# Side-chain replacements in a minibinder against a DUF2249 protein

The target was a bacterial DUF2249 domain-containing protein.

Target sequence: MEIQLDVSMLEPCEPLEQVLEAIGKLASGDYLRVFHRREPHLLYPMLEKCGFSWQCLDDSSGGYEIYIWKSGDVTAARDVAAATP

Starting minibinder sequence: SPALRRFIARLRGAKTLEDMIEVLRQFLRAFGIGDDGDLSEEVRREFREFLDEFERVLAALNS

Structure prediction before any mutation:
């Protein structure tokens, strides 16, 4: 299932904390779709060390969408691939 | 640094991934780390060291 998290309007320290809270509760078969106003370069090493995979897509208006799922979760990975161009 | 060592100790005492992630959130707040990626080299080095230990602790919990 897709879990949406919009952090695009939050103060700079809040988006990382919100994403971390969400991945700590992410169920097998689910993936996050995060809406962010900047590319969160610091997030990626955290995801790697926590055992998560991601794909970052920019949108045409300068924002970013980051898809995040548990590494090795075949169902989530397939659903992300179907949801992205 | 002494702050990093305190967070490492908290991390090693965590029993679940959720607890470990809470320590990481506290670390980010204490070091003023936000999503803008503008960190001093010293803060970036300490962040890297914390994350390396995070991975080691998580691997131990999963073994």
């Amino acid at each position: 299932m897709e879990i949406q998290l919009d952090v695009s309007m939050l103060e700079p320290c809040e988006p990382l904390e919100q994403v971390l809270e969400a991945i700590g509760k992410l169920a097998s078969g689910d993936y996050l779709r995060v809406f962010h106003r900047r590319e969160p370069h610091l997030l990626y090493p955290m995801l790697e060390k926590c055992g998560f995979s991601w794909q970052c897509l920019d949108d045409s208006s300068g924002g970013y969408e980051i898809y995040i799922w548990k590494s090795g979760d075949v169902t989530a990975a397939r659903d992300v691939a179907a949801a992205t161009p | 640094s002494p702050a990093l060592r305190r967070f490492i100790a908290r991390l090693r005492g965590a029993k679940t991934l959720e607890d470990m992630i809470e320590v990481l959130r506290q670390f980010l707040r204490a070091f003023g780390i936000g999503d803008d990626g503008d960190l001093s080299e010293e803060v970036r080095r300490e962040f890297r060291e914390f994350l390396d230990e995070f991975e080691r602790v998580l691997a131990a919990l999963n073994s």

All structures and binding effects described here were predicted computationally, and none was measured in an experiment.

## Design 1

Replacing binder glutamate 55 with phenylalanine gave a far lower predicted affinity than that of the starting sequence, which remained the parent (the best design so far). Glu55, in helix 3, had formed a salt bridge with target Lys49. The variant could not be placed reliably on the target, possibly because an aromatic ring deprived the lysine of a polar partner.

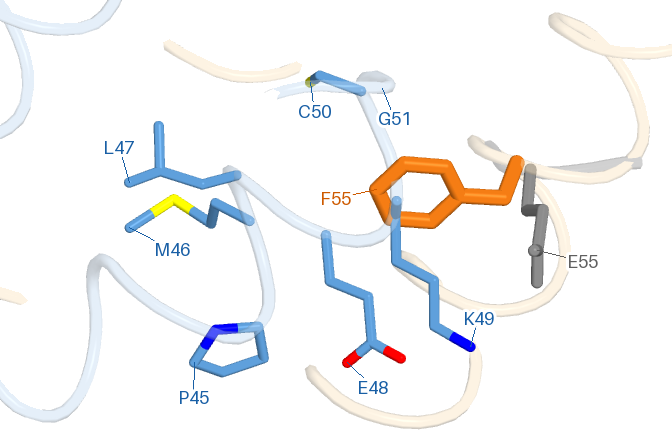
Glutamate 55 (gray) to phenylalanine (orange), overlaid on the parent's pose, with target Pro45 through Gly51 in blue. In every panel, a dashed line is a polar contact in that particular model; the text counts only contacts that most of the models share.

## Design 2

Changing leucine 51 to isoleucine and phenylalanine 54 to histidine produced a design that scored far below the parent. In helix 3, Leu51 had rested on target Pro45 and Met46, and Phe54 on target Lys49 and Cys50. No dependable binding mode emerged. Either altered branching or a more polar ring may have disturbed this largely hydrophobic packing.

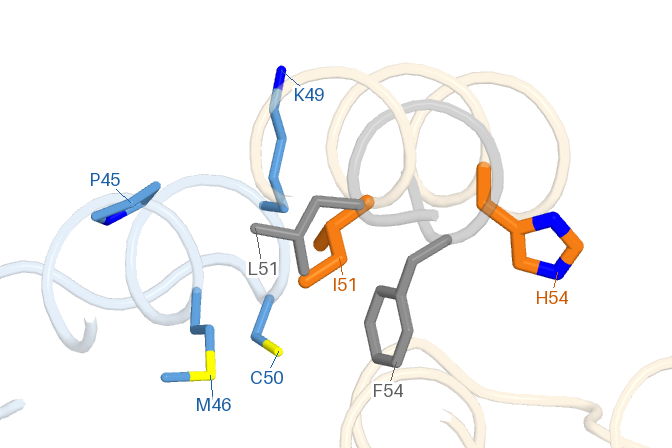
Leucine 51 to isoleucine and phenylalanine 54 to histidine, overlaid on the parent's pose beside target Pro45, Met46, Lys49 and Cys50.

## Design 3

With aspartate 35 changed to glutamate and phenylalanine 54 to glutamine, the binder was predicted to bind much more weakly. Loop residue Asp35 had hydrogen-bonded to target His36 and the Pro12 backbone while touching Pro15 and Leu16. The variant's placement was uncertain. Losing Phe54 was common to this design and the previous one, but its effect was not isolated.

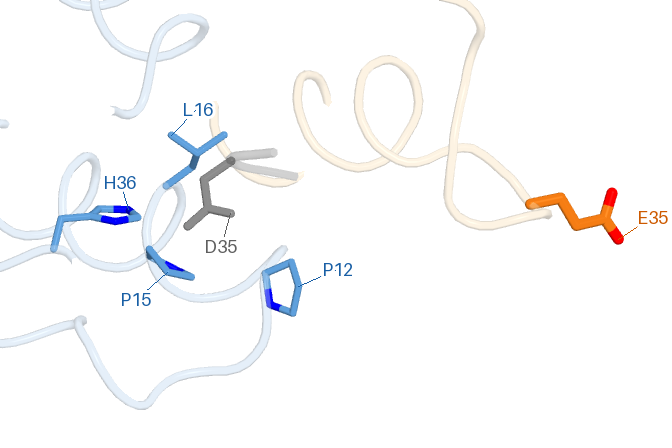
Aspartate 35 to glutamate, overlaid on the parent's pose near target Pro12, Pro15, Leu16 and His36.

## Design 4

The single replacement of arginine 25 with isoleucine raised the predicted affinity, and this design became the parent. Arg25, in helix 2, had packed against target Leu20, whereas Ile25 also reached Glu17 and Glu21. A compact hydrophobic side chain probably fitted better against the leucine and the aliphatic parts of the glutamates.

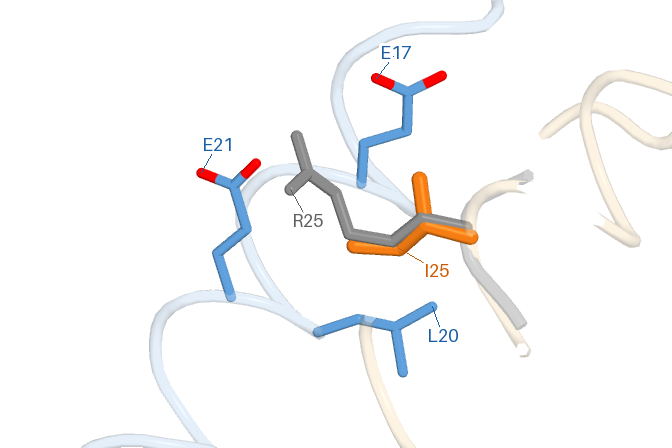
Arginine 25 to isoleucine, with target Glu17, Leu20 and Glu21.

## Design 5

Glycine 34 to threonine, combined with glutamate 55 to glutamine, scored above the parent, and both were carried forward. In the binder's loop, Gly34 had only grazed target Leu16 and Leu42, while Thr34 settled against Cys13. Binder Gln55 still lay along target Lys49, with a hydrogen bond replacing the salt bridge. A negative charge thus appeared dispensable at position 55, although the gain could have come from either replacement.

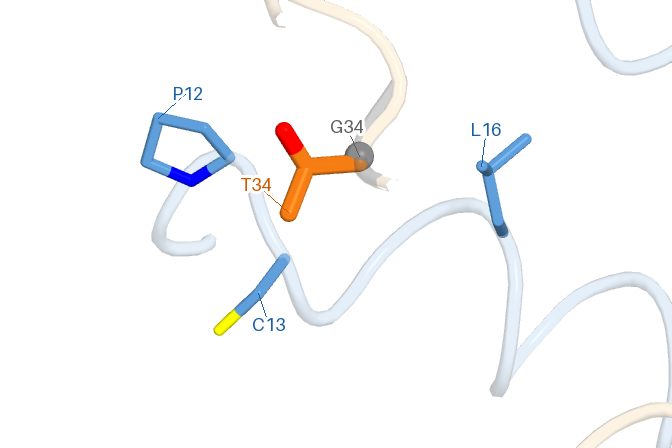
Glycine 34 to threonine, with target Pro12, Cys13 and Leu16.

## Design 6

A design changing leucine 17 to phenylalanine and arginine 48 to aspartate was predicted to bind more tightly and became the parent. In helix 2, Phe17 retained the leucine's contact with target Phe52 and extended to Gly24 and Cys50. Binder Phe47 also gained contact with target Pro45. Position 48, in helix 3, had no persistent target contact in either form, so fuller packing by the ring was a plausible but unproven explanation.

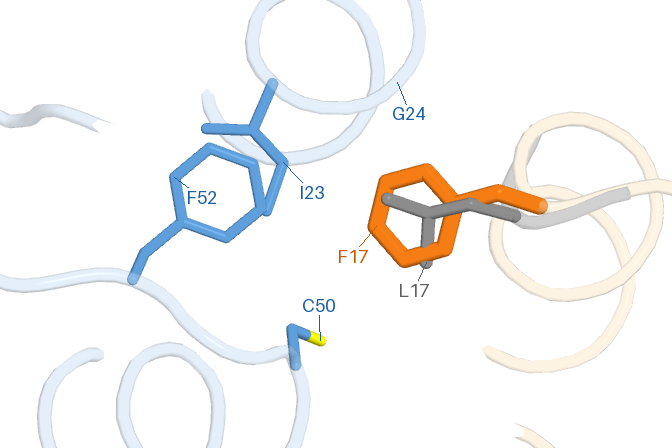
Leucine 17 to phenylalanine, with target Ile23, Gly24, Cys50 and Phe52.

## Design 7

Isoleucine 33 to glycine and aspartate 52 to tryptophan together lowered the predicted affinity sharply. Trp52, in helix 3, lay against target Lys49 but could not reproduce the aspartate's salt bridge. Loop position 33 remained marginal to the interface, yet its neighbours Thr34 and Asp36 lost target Pro12. Both the missing charge pair and a more flexible loop may have contributed.

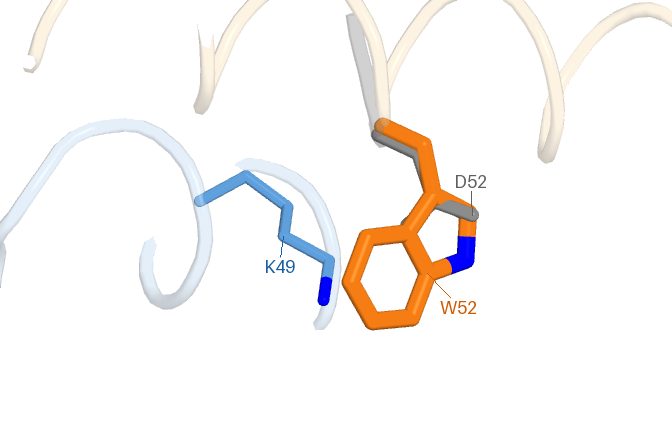
Aspartate 52 to tryptophan, with target Lys49.

## Design 8

After arginine 44 was changed to asparagine and glutamine 55 to arginine, the binder was predicted to bind worse. Position 44, in helix 3, gave up only glancing contacts with target Leu42 and Pro45. Binder Arg55 lost the hydrogen bond to target Lys49 and brought a positive charge close to it, which was probably repulsive.

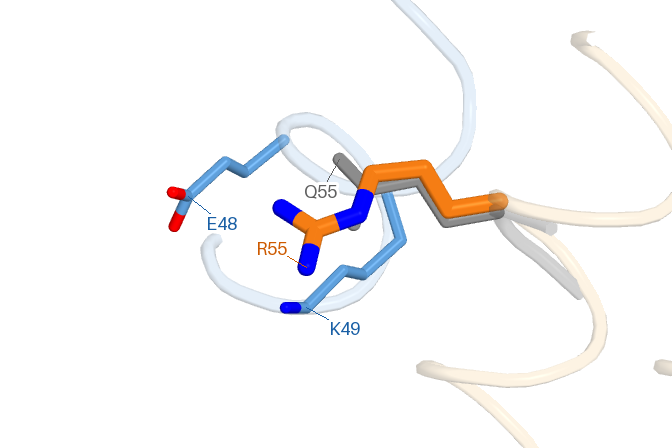
Glutamine 55 to arginine, with target Glu48 and Lys49.

## Design 9

Isoleucine 21 to methionine scored below the parent. Met21, in helix 2, kept the contacts with target Leu20 and Ile23 and added Cys50, while binder Asp36 lost target Arg38. The local contacts did not explain the decline, though the more rigid, β-branched isoleucine may have suited this surface better.

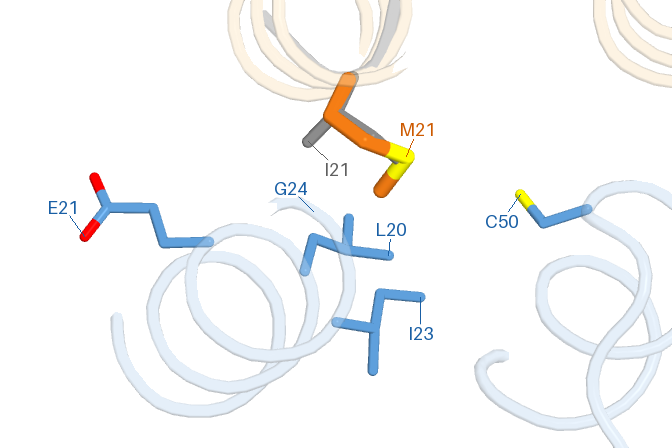
Isoleucine 21 to methionine, with target Leu20, Glu21, Ile23, Gly24 and Cys50.

## Design 10

With isoleucine 21 changed to phenylalanine and phenylalanine 47 to isoleucine, predicted affinity was far lower. Binder Phe21 spread onto target Gly24, Cys50 and Phe52, and binder Phe17 lost its contact with Cys50, suggesting that the rings competed for space. In helix 3, Ile47 only skimmed target Met46, where Phe47 had covered both Pro45 and Met46.

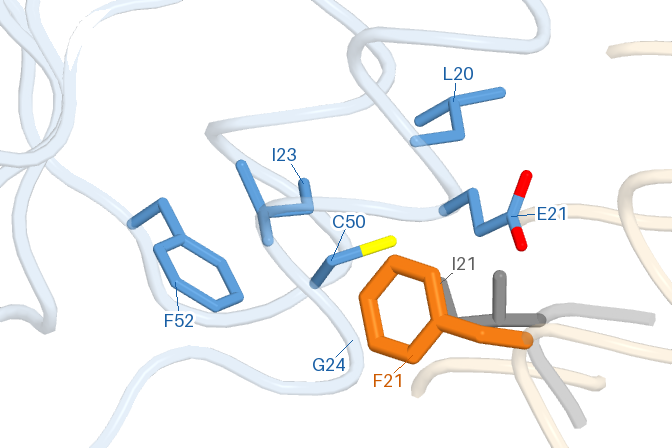
Isoleucine 21 to phenylalanine, with target Leu20, Ile23, Gly24, Cys50 and Phe52.

## Design 11

Changing glutamate 22 to glutamine and aspartate 35 to asparagine gave a design predicted to bind better, which became the parent. In helix 2, Glu22 had lacked a stable partner, whereas Gln22 hydrogen-bonded to target Glu21. Binder Asn35 gave up the parent's salt bridge with target Arg38, kept Pro15 and Leu16, and gained Pro40 and a backbone hydrogen bond with Glu14. Neutral amides may have suited these acidic surroundings, but their contributions were not separated.

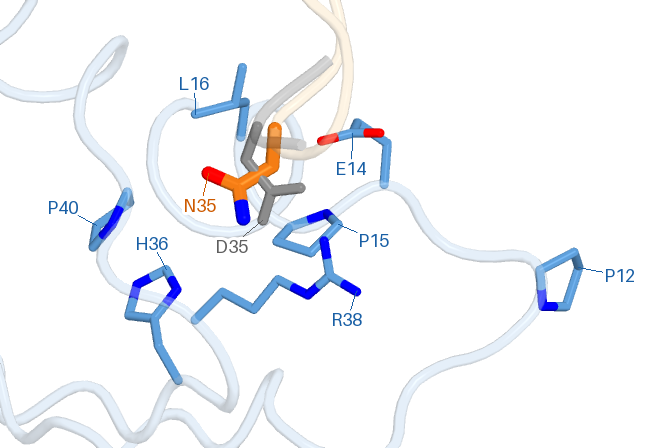
Aspartate 35 to asparagine, with target Glu14, Pro15, Leu16, Arg38 and Pro40.

## Design 12

Isoleucine 21 to glutamate, paired with arginine 29 to histidine, scored far below the parent. Binder Glu21 hydrogen-bonded to the backbone of target Gly24 but no longer packed against Leu20 and Ile23. Further along helix 2, His29 made a hydrogen bond to target Glu17 in place of a salt bridge. The new bonds apparently did not compensate for the lost hydrophobic packing and charge pairing.

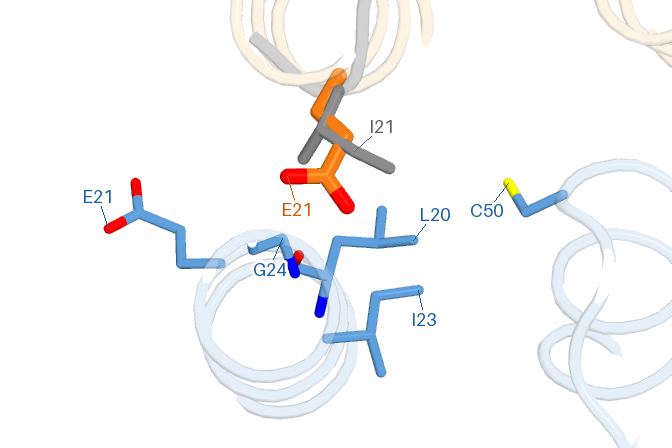
Isoleucine 21 to glutamate, with target Leu20, Glu21, Ile23 and Gly24.

## Design 13

Replacing asparagine 35 with glutamine left predicted affinity essentially unchanged, and the parent was retained. Binder Gln35 still touched target Pro15, Leu16 and Pro40, added Pro12, and hydrogen-bonded to His36 instead of Glu14. The loop seemed to accommodate either amide by exchanging partners.

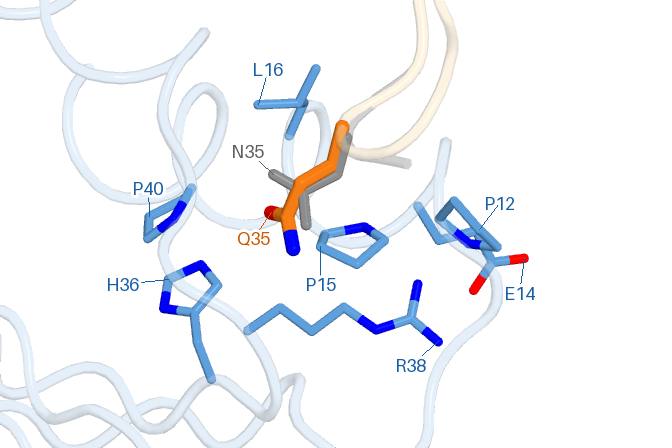
Asparagine 35 to glutamine, with target Pro12, Glu14, Pro15, Leu16, His36 and Pro40.

## Design 14

When phenylalanine 54 was changed to glutamate, the binder was predicted to bind more weakly. Both side chains touched target Cys50, but a carboxylate was presumably a poorer match for this nonpolar spot. In the binder's loop, Asn35 also lost its hydrogen bond with target Glu14 and its contact with Pro15.

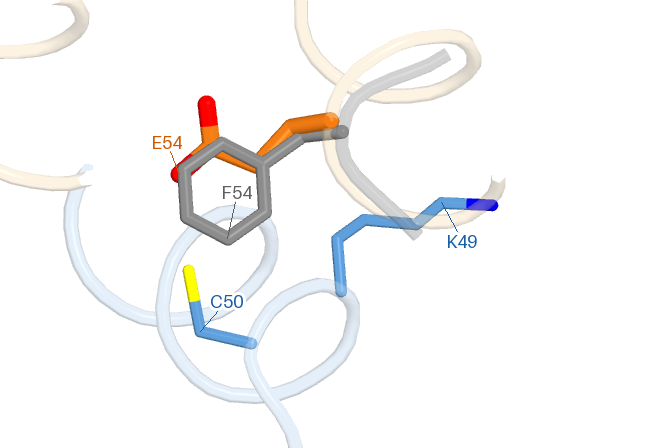
Phenylalanine 54 to glutamate, with target Lys49 and Cys50.

## Design 15

Glutamate 18 to aspartate and threonine 34 to methionine together lowered the predicted affinity. In helix 2, Glu18 had rested against target Lys25. The shorter Asp18 formed a salt bridge with that lysine but also approached target Glu21, a possible source of repulsion. Binder position 34 shifted from target Glu14 to Cys13, and binder Asn35 lost target Pro15, so the loop may also have contributed.

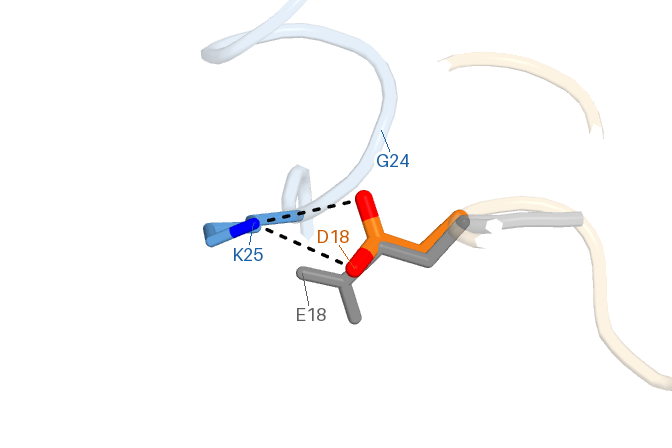
Glutamate 18 to aspartate, with target Gly24 and Lys25.

## Design 16

Threonine 34 to lysine scored about level with the parent and was not carried forward. Like the threonine, Lys34 lay against target Glu14. No salt bridge appeared, which may explain why the complementary charge brought no advantage.

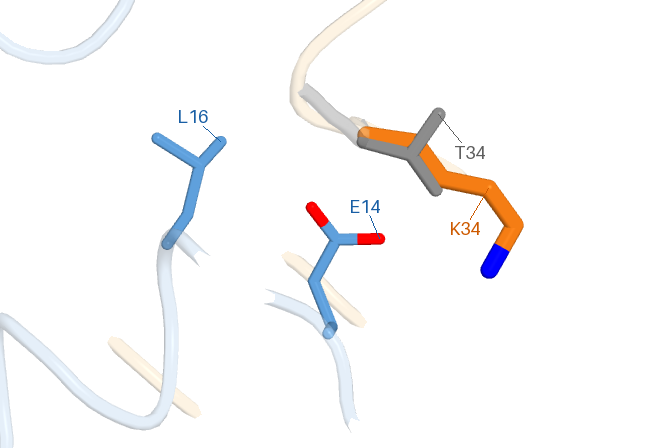
Threonine 34 to lysine, with target Glu14 and Leu16.

## Design 17

A design changing leucine 51 to isoleucine and leucine 58 to valine was predicted to bind far worse. In helix 3, Ile51 kept target Lys49 but lost Pro45 and Met46, and Val58 no longer reached target Cys50. Binder Leu24 also lost target Met46. Although chemically conservative, these β-branched residues probably lacked leucine's reach, and they are generally less favorable in helices.

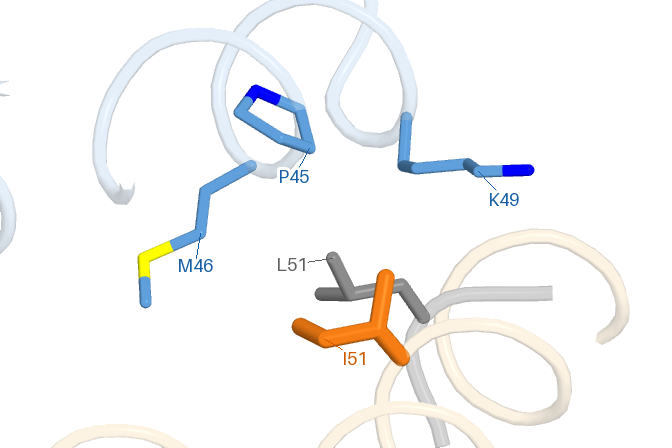
Leucine 51 to isoleucine, with target Pro45, Met46 and Lys49.

## Design 18

With isoleucine 21 changed to leucine and leucine 51 to tryptophan, predicted affinity was much lower. Binder Leu21 kept target Ile23 but lost Leu20, while binder Trp51 kept target Met46 and Lys49 but lost Pro45. Binder Glu18, Leu24 and Arg29 also shed packing contacts, suggesting that the altered shapes disturbed the seating of helix 2.

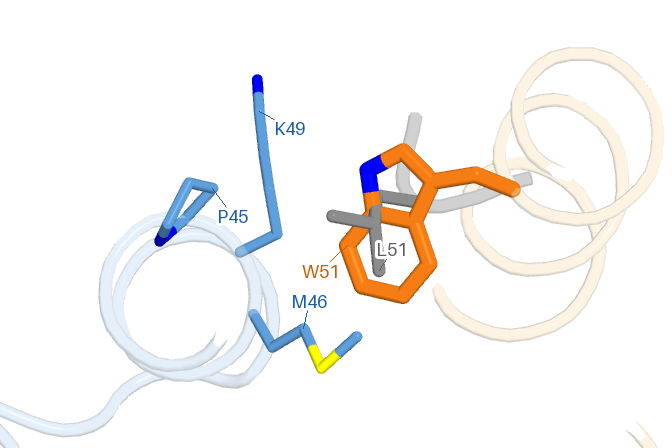
Leucine 51 to tryptophan, with target Pro45, Met46 and Lys49.

## Design 19

Leucine 24 to valine, together with glycine 37 to proline, scored far below the parent. In helix 2, the shorter Val24 only brushed target Leu20 and Met46, against which the leucine had packed. Binder Pro37 lost the glycine's faint contact with target Leu42. Poorer hydrophobic packing, a constrained loop backbone or both could have been responsible.

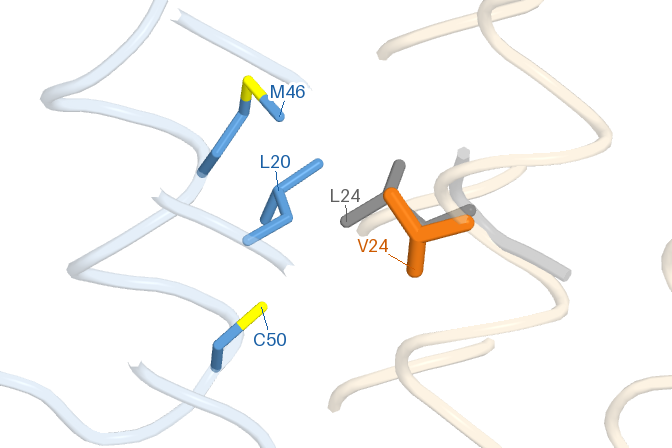
Leucine 24 to valine, with target Leu20, Met46 and Cys50.

## Final design

Design 11 was the best overall and was predicted to bind far more tightly than the starting minibinder, with a confidently modelled interface. It carried the replacements that introduced Phe17, Gln22, Ile25, Thr34, Asn35, Asp48 and Gln55.

Final sequence: SPALRRFIARLRGAKTFEDMIQVLIQFLRAFGITNDGDLSEEVRREFDEFLDEFQRVLAALNS

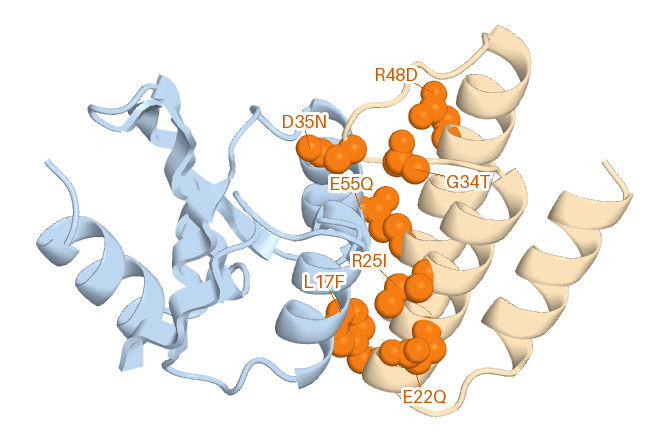
The final complex, with the target in pale blue, the binder in pale orange and side chains differing from the start as orange spheres.

## What the predictions favored

The predictions favored closely fitted hydrophobic side chains over target Leu20, Ile23, Pro45, Met46, Cys50 and Phe52. The binder supplied Phe17, Ile21, Leu24, Ile25 and Leu28 from helix 2, and Phe47, Leu51, Phe54 and Leu58 from helix 3. Single replacements supported isoleucine over arginine at 25, isoleucine over methionine at 21, and phenylalanine over glutamate at 54. Most other preferences rested on paired replacements and were less certain.

Around this patch, the favored design offered complementary polar groups. Binder Asp52 and Gln55 met target Lys49, binder Arg29 met target Glu17, and binder Gln22 met target Glu21. The binder's loop accepted threonine or lysine at 34 and either amide at 35.

The predictions argued against aromatic or positive residues in place of the polar partners of target Lys49, and against acids on the hydrophobic face. Designs that shortened binder positions 24, 47 or 58, or reshaped 21 or 51, also scored lower, suggesting that shape mattered as well as hydrophobicity.